# Shaping an antibody against CqsS

A lone tryptophan marks the site, in a loop of the CAI-1 autoinducer sensor kinase/phosphatase CqsS. The binder is an antibody Fv, numbered sequentially along each chain. All structures and effects here come from computation, not experiment.

Target: MENRKKKILVFDDEKTILDVFTIIFAENGYEVEISETSHDILERVESFQPDLILMDNWIPNIGGIQALKLLRKKEEYKNIPVIYISANSDISALAKKAEADDFIAKPFDLVALENLVGKFLCKN

Starting design: VH: EVKLDETGGGLVQPGRPMKLSCVASGFDFSKYFMNWVRQSPEKGLEWVAQILTKSFDYETYYSDSVKGRFTISRDDSKSSVYLQMNNLRVEDMGIYYCTGLSGYTEYWGQGTSVTVSS VL: DVVMTQTPLSLPVSLGDQASISCRSSQSFQGSSGNSLLRWYLQKPGQSPKVLIYKASERESGVPDRFSGSGSGTDFTLKISRVEAEDLGVYFCSQENGNRWTFGGGTKLEIK

Predicted structure:
């Protein structure tokens, strides 16, 4: 049986943030795909087959909340873990509204981010 | 060449229906969220409705001013989007534009005029 | 309800002048600059709106570099460094808010 890399799909409209995620997750042995907009989330999920999604709240086209609700309607994708990301002081409420599995506030501590990602991907 | 051609506008009496059509060419229509946006002197530009792509099961959204009266639909095989407008009101009068959005790419048609008058 | 407020409503200029148009959103997009959601349009007489600027500051293909957009949060500005006759018309801003789309009231750029 092939031991495959875990795959992370990241949606954030800030290119600098996407660049940081790409570097950090690749260095930690993850395969990473990024997007600045949410219009093609289902096509990306189908083609990339992510093990985890990171979703920004204010992502263009339909926004983070609606993108996740539409993803959750698809039986084959509804159980993909999702971490919600926002600088909003109400991120806990936003994550609950989006039915995300967890959340992390911006600005975030990189160690905290890696630990949170590991919770969903590196469980032994 | 990208083109969005709206048709179906004209004069209609209050309370009556009208159906607008928009035919797209020059781009992959199936990848675009489609919208109707209307323009009047009183309210300026106003978003009316949106229909998503097949991968999102063609989900639809409406502004509060038209919800329950208007229905947006699309036919990807004809590269077309439609707006069925029922129970038209004077305040629905204006120029109706068909728009397409995919990521940061946005296209607009030239518009079709809807006049609501008794 | 998000309201996009443009100022001024009318901006008379002479050709060659600099023009500045403001767009203010009533909603703070906490956790974001809002730039990715903000667009500028020009509607010339008898035409549909045409996209000039997306992501608050990125020029659409074919848009001259005399157009520049700036701002973040709730306050955005479109500047035209040297107005030409082809720039006359009505300028709109717009902002996405999830699955809704809101437009400013417009600024008419016209000859003095």
């Amino acid at each position: 049986m092939e031991n495959r890399k875990k795959k992370i799909l990241v949606f954030d409209d800030e290119k600098t943030i996407l660049d940081v995620f790409t570097i950090i997750f690749a260095e930690n042995g993850y395969e990473v795909e990024i997007s600045e907009t949410s219009h093609d989330i289902l096509e990306r999920v189908e083609s990339f087959q992510p093990d985890l999604i990171l979703m920004d709240n204010w992502i263009p086209n339909i926004g983070g909340i609606q993108a996740l609700k539409l993803l959750r309607k698809k039986e084959e994708y509804k159980n993909i873990p999702v971490i919600y990301i926002s600088a909003n002081s109400d991120i806990s409420a936003l994550a609950k509204k989006a039915e995300a599995d967890d959340f992390i506030a911006k600005p975030f501590d990189l160690v905290a981010l890696e630990n949170l990602v590991g919770k969903f991907l590196c469980k032994n | 060449e990208v083109k969005l051609d709206e048709t179906g506008g004209g004069l209609v009496q209050p309370g009556r229906p009208m159906k607008l059509s928009c035919v797209a060419s020059g781009f992959d229509f199936s990848k675009y969220f489609m919208n109707w946006v209307r323009q009047s002197p009183e309210k300026g530009l106003e978003w009316v409705a949106q229909i998503l792509t097949k991968s999102f099961d063609y989900e639809t959204y409406y502004s509060d001013s038209v919800k329950g009266r208007f229905t947006i639909s699309r036919d990807d095989s004809k590269s077309s989007v439609y707006l069925q407008m029922n129970n038209l009101r004077v305040e629905d009068m204006g120029i109706y534009y068909c728009t397409g959005l995919s990521g940061y790419t946005e296209y607009w048609g030239q518009g079709t005029s809807v006049t609501v008058s008794s | 309800d998000v309201v996009m407020t443009q100022t001024p409503l009318s901006l008379p200029v002479s050709l060659g002048d600099q023009a500045s148009i403001s767009c203010r959103s009533s909603q703070s997009f906490q956790g974001s600059s809002g730039n990715s959601l903000l667009r500028w349009y020009l509607q010339k007489p008898g035409q549909s709106p045409k996209v000039l600027i997306y992501k608050a500051s990125e020029r659409e293909s074919g848009v001259p570099d005399r157009f520049s957009g700036s701002g973040s949060g709730t306050d955005f500005t479109l500047k035209i460094s040297r107005v030409e006759a082809e720039d006359l018309g009505v300028y709109f801003c717009s902002q996405e808010n999830g699955n809704r789309w809101t437009f400013g009231g417009g600024t008419k750029l016209e000859i003095k």

Initially, CDR-L1 covers that tryptophan, target W58, and nearby P60. CDR-H3 hydrogen-bonds to target H39 and N61, while CDR-H2 meets a hydrophobic patch formed by target I41, L42, I62 and L70.

## Variant 1

Heavy-chain S55Y + E59Y + light-chain E96T replaces residues that respectively touch target L42 and K74, meet L70 and K73, and hydrogen-bond to the N61 backbone. The binder is predicted to hold the target far less firmly. No reliable pose emerges, and the three effects cannot be separated here.

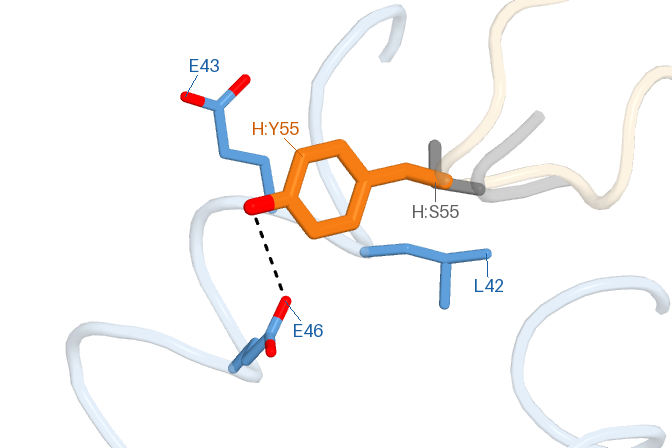
Heavy-chain S55Y near target L42, E43 and E46, with the old side chain gray, the new orange and target residues blue. In every panel, a dashed line is a polar contact in that particular model; the description keeps to bonds found in a majority of the models.

## Variant 2

Heavy-chain Q50F changes a CDR-H2 glutamine that grazes target I62. Predicted binding is essentially unaffected. The ring packs against I62, but light-chain E96 loses its bond to the target N61 backbone, perhaps cancelling the gain. The start remains the running best.

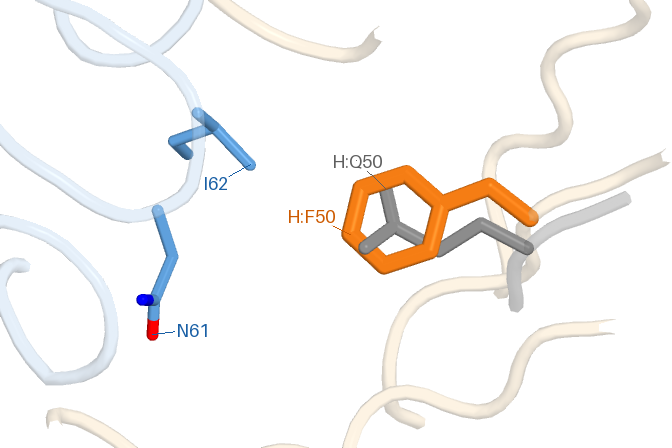
Heavy-chain Q50F beside target N61 and I62.

## Variant 3

Heavy-chain Y104N + light-chain L37Q alters two residues resting on target P60, the tyrosine also covering E36 and T37. Expected affinity falls sharply. The complex is too uncertain to interpret, though polar amides plausibly make poor partners for a proline ring.

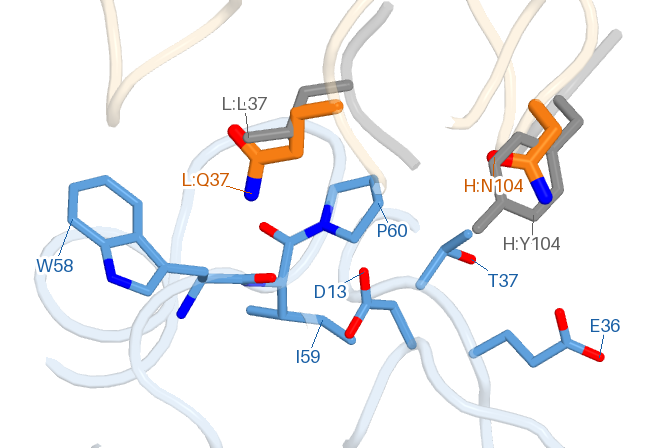
Heavy-chain Y104N + light-chain L37Q around target E36, T37 and P60.

## Variant 4

Light-chain G31P stiffens CDR-L1 where it brushes target A87 and N88. The modelled binder holds about as firmly as before. Proline settles against A87 while light-chain S32 leaves target W58, apparently an even trade, and the mutation is not kept.

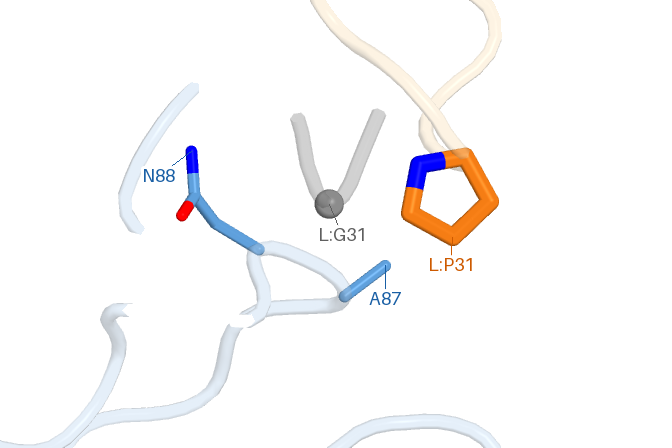
Light-chain G31P by target A87 and N88, with the old binder laid onto the new pose.

## Variant 5

Heavy-chain F33N + S55T + Y104Q replaces a ring on target H39, N61 and I62, a serine on L42, and another ring on E36, T37 and P60. Predicted binding suffers badly, with no dependable pose. Losing two aromatic surfaces is a likely cause.

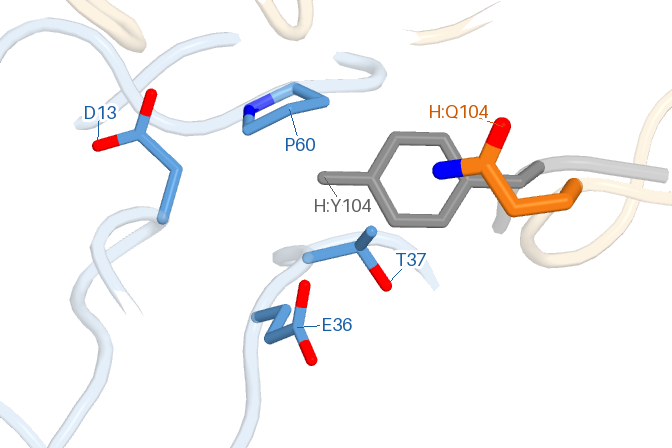
Heavy-chain Y104Q, laid onto the earlier pose, near target E36, T37 and P60.

## Variant 6

Heavy-chain D57E + light-chain F29I + Q30W changes the salt-bridge partner of target K74 and two residues engaging W58, the glutamine also touching N88. Computed affinity is greatly reduced. The binder's placement becomes uncertain, so contacts cannot tell us why.

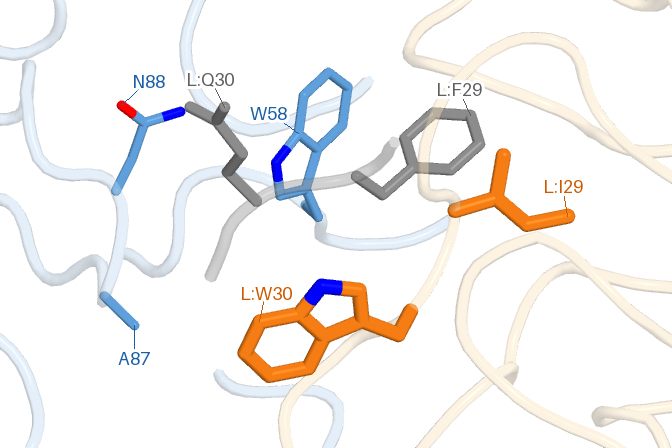
Light-chain F29I + Q30W, laid onto the earlier pose, near target W58, A87 and N88.

## Variant 7

Heavy-chain L52A + F56D changes a leucine on target I62 and a phenylalanine spanning H39 and the hydrophobic patch. The predicted grip is far weaker, without a credible pose. Removing nonpolar surface while pressing a carboxylate against that patch is probably costly.

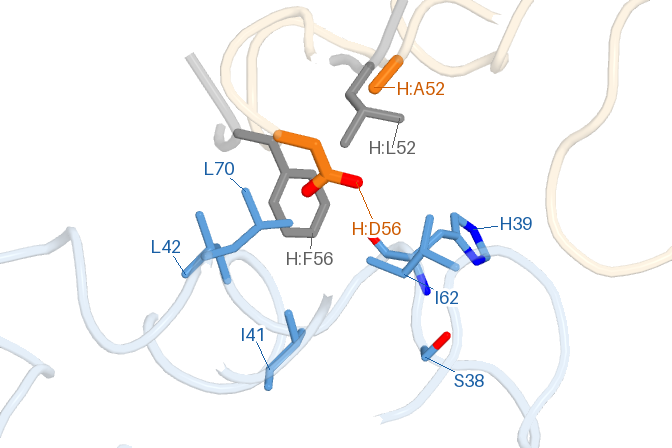
Heavy-chain L52A + F56D facing target I41, L42, I62 and L70.

## Variant 8

Light-chain E96L replaces the CDR-L3 glutamate bonded to the target N61 backbone. Modelled binding suffers severely, and no trustworthy pose remains. Leucine's side chain cannot accept that bond, but variant 2 loses it harmlessly, so the glutamate's charge or structural role may matter more.

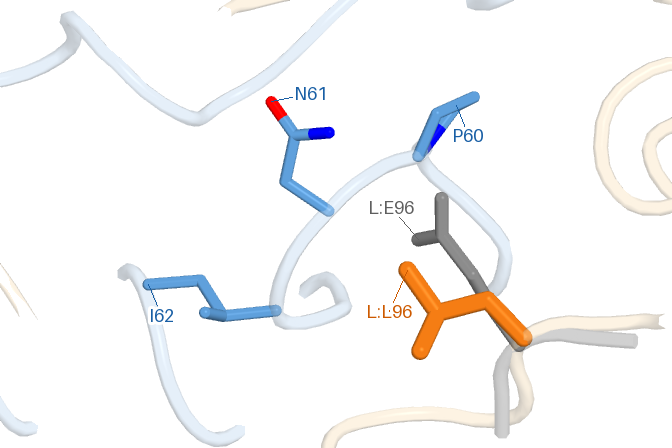
Light-chain E96L beside target P60, N61 and I62.

## Variant 9

Heavy-chain L52Y + light-chain G31L enlarges one residue lying against target I62 and another skimming A87 and N88. Predicted affinity drops steeply. Crowding at either position is possible, but there is no convincing complex to inspect.

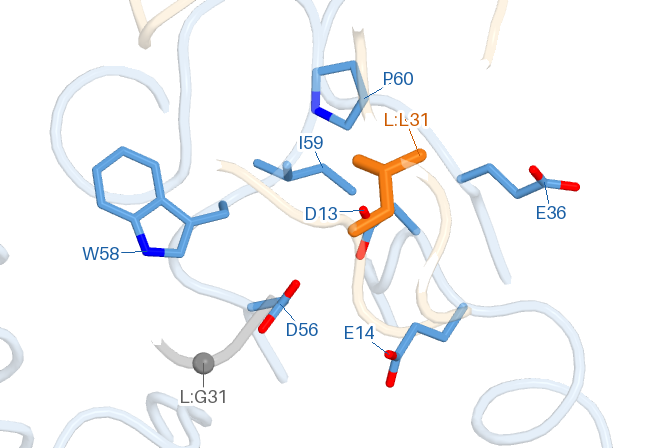
Light-chain G31L, laid onto the earlier pose, with target D13, W58 and P60.

## Variant 10

Light-chain F29A removes a ring packed against target W58. The binder is expected to hold roughly as firmly. Alanine hardly reaches the tryptophan and light-chain S32 leaves it, but light-chain Q27 and L37 now pack there, perhaps compensating. The starting design is still the running best.

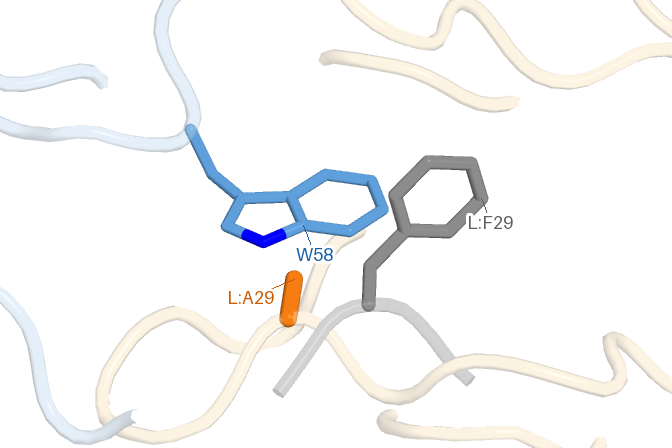
Light-chain F29A next to target W58.

## Variant 11

Heavy-chain S55I + S102K replaces two serines, one touching target L42 and K74, the other hydrogen-bonded to H39. Predicted binding improves, making this the running best. Isoleucine keeps the backbone bond to K74 and extends its packing to E43, while lysine lies against H39. Broader packing probably helps, though neither mutation is tested alone.

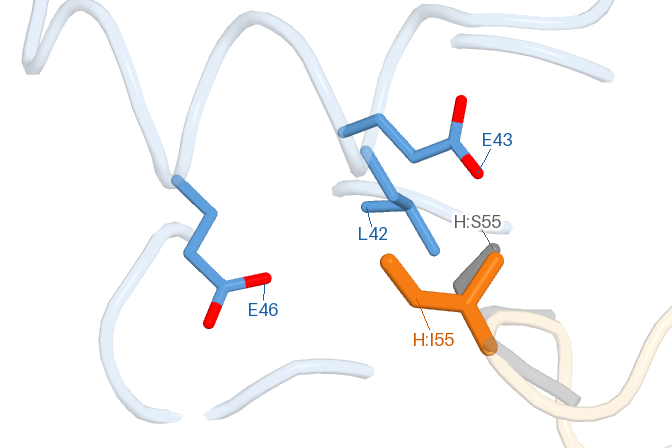
Heavy-chain S55I alongside target L42, E43 and E46.

## Variant 12

Heavy-chain I55S + Y104N + light-chain F29Y reverts the isoleucine on target L42 and E43, shrinks the tyrosine on E36, T37 and P60, and adds a hydroxyl to the ring on W58. Expected affinity is much reduced. The new tyrosine still packs against W58, but serine and asparagine scarcely reach their partners, suggesting lost heavy-chain packing as the cause.

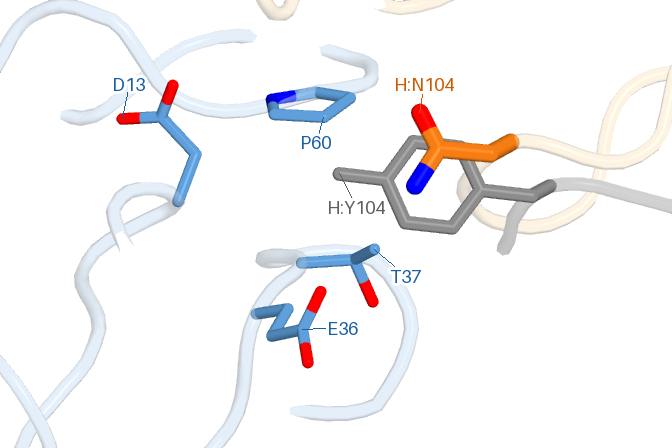
Heavy-chain Y104N near target E36, T37 and P60.

## Variant 13

Light-chain G98E adds a charged side chain where CDR-L3 lightly touches target N61, I62 and G63. The modelled binder holds less firmly. Glutamate makes only glancing contacts, and CDR-H3 loses a bond to target H39 and packing against E36. An unpartnered charge or extra bulk may disturb the fit.

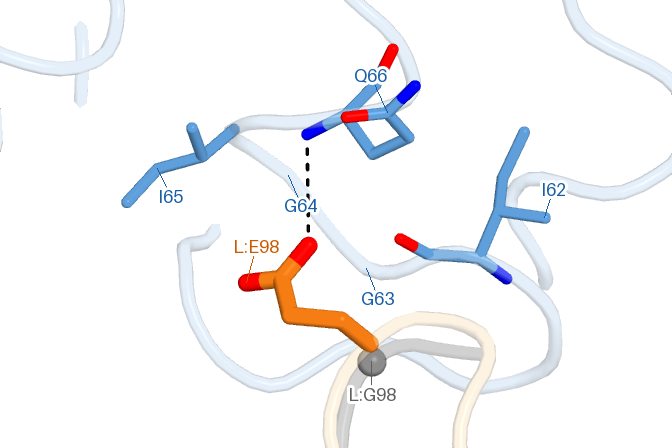
Light-chain G98E by target I62, G63, I65 and Q66.

## Variant 14

Heavy-chain F56Y adds a hydroxyl to the ring contacting target H39, I41, L42, I62 and L70. Computed binding improves, and the mutation joins the running best. Tyrosine stays on the hydrophobic patch and hydrogen-bonds to the backbone of H39, I41 and L42. It likely satisfies polar groups that phenylalanine can only cover.

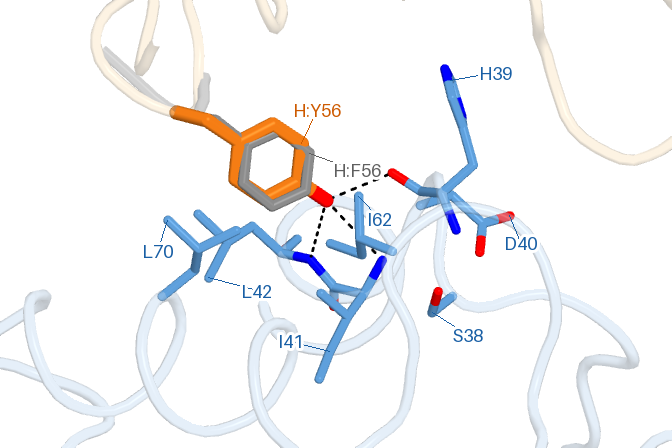
Heavy-chain F56Y among target H39, I41, L42, I62 and L70.

## Variant 15

Light-chain G98A adds just a methyl beside target N61, I62 and G63. Predicted affinity is reduced. Alanine merely brushes I62, and packing against target L70 and A87 disappears elsewhere. Since glutamate also loses ground here, the position may need glycine's small size or backbone freedom.

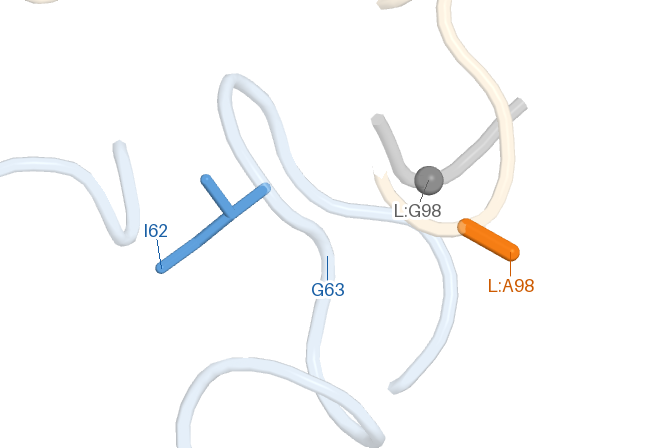
Light-chain G98A beside target I62 and G63.

## Variant 16

Heavy-chain G103R + E106Q + light-chain L37F changes a glycine whose backbone bonds to target N61, a glutamate without lasting target contact, and a leucine on W58 and P60. The binder is predicted to hold more firmly, and all three enter the running best.

Arginine keeps the backbone bond, lies along target T37 and H39, and forms a salt bridge with D40, although positively charged R44 is close. Phenylalanine covers target W58, I59 and P60, while glutamine stays unengaged. The salt bridge and wider packing are plausible contributors, but neither is isolated.

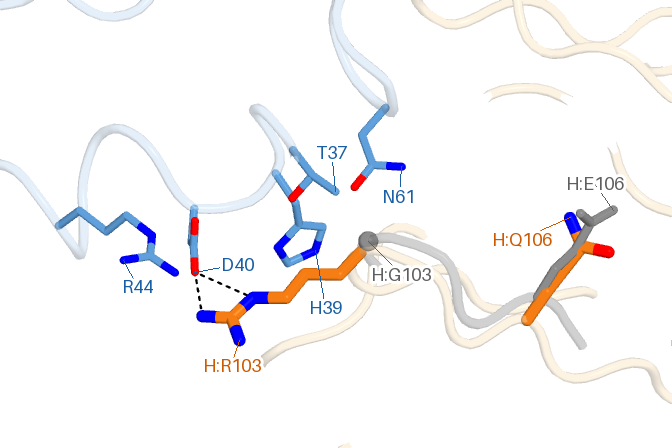
Heavy-chain G103R + E106Q with target T37, H39, D40, R44 and N61.

## Variant 17

Heavy-chain Y32H + light-chain K55Y replaces a tyrosine grazing target H39 and a lysine salt-bridged to E36. Predicted binding suffers greatly. Histidine finds no stable target partner, and the new tyrosine rests on target P60 instead. The missing salt bridge is the likeliest cause, though heavy-chain contacts also shift.

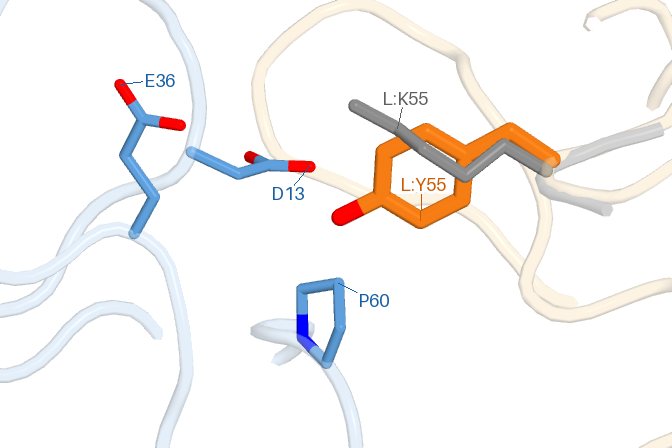
Light-chain K55Y near target D13, E36 and P60, with the old binder laid onto the new pose.

## What this target wants

The overall best is variant 16, predicted to bind far better than the start, with a confidently modelled interface. It carries heavy-chain S55I + F56Y + S102K + G103R + E106Q + light-chain L37F.

Final design: VH: EVKLDETGGGLVQPGRPMKLSCVASGFDFSKYFMNWVRQSPEKGLEWVAQILTKIYDYETYYSDSVKGRFTISRDDSKSSVYLQMNNLRVEDMGIYYCTGLKRYTQYWGQGTSVTVSS VL: DVVMTQTPLSLPVSLGDQASISCRSSQSFQGSSGNSFLRWYLQKPGQSPKVLIYKASERESGVPDRFSGSGSGTDFTLKISRVEAEDLGVYFCSQENGNRWTFGGGTKLEIK

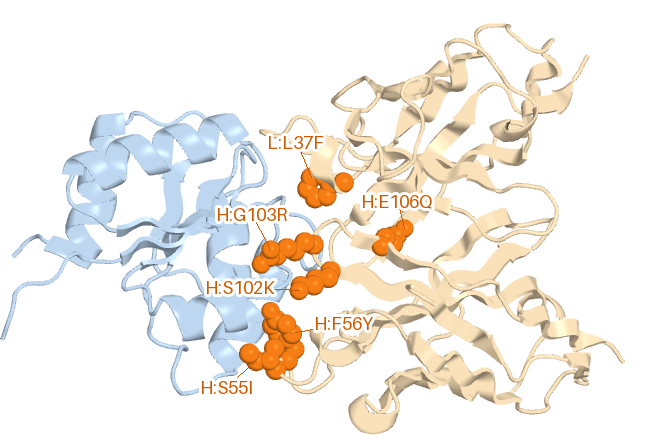
The final complex, with the target pale blue, the binder pale orange and side chains differing from the start as orange spheres.

The predictions favor rings that both pack and hydrogen-bond: heavy-chain Y56 on the hydrophobic patch and, on less direct evidence, heavy-chain Y104 over target E36 and T37. In combination, they also favor larger packing surfaces: heavy-chain I55 on target L42, heavy-chain K102 and R103 around target H39, and light-chain F37 on the tryptophan loop.

The favored design matches charges too, pairing heavy-chain D57, E59 and R103 with target K74, K73 and D40, and light-chain K55 with target E36. Beside target N61, the predictions prefer keeping light-chain E96 and G98.

They argue against a hydrophobic replacement for that glutamate or a side chain on that glycine and, from combined mutations only, against charge on the hydrophobic patch, small amides replacing heavy-chain interface rings, or giving up the salt bridge to target E36.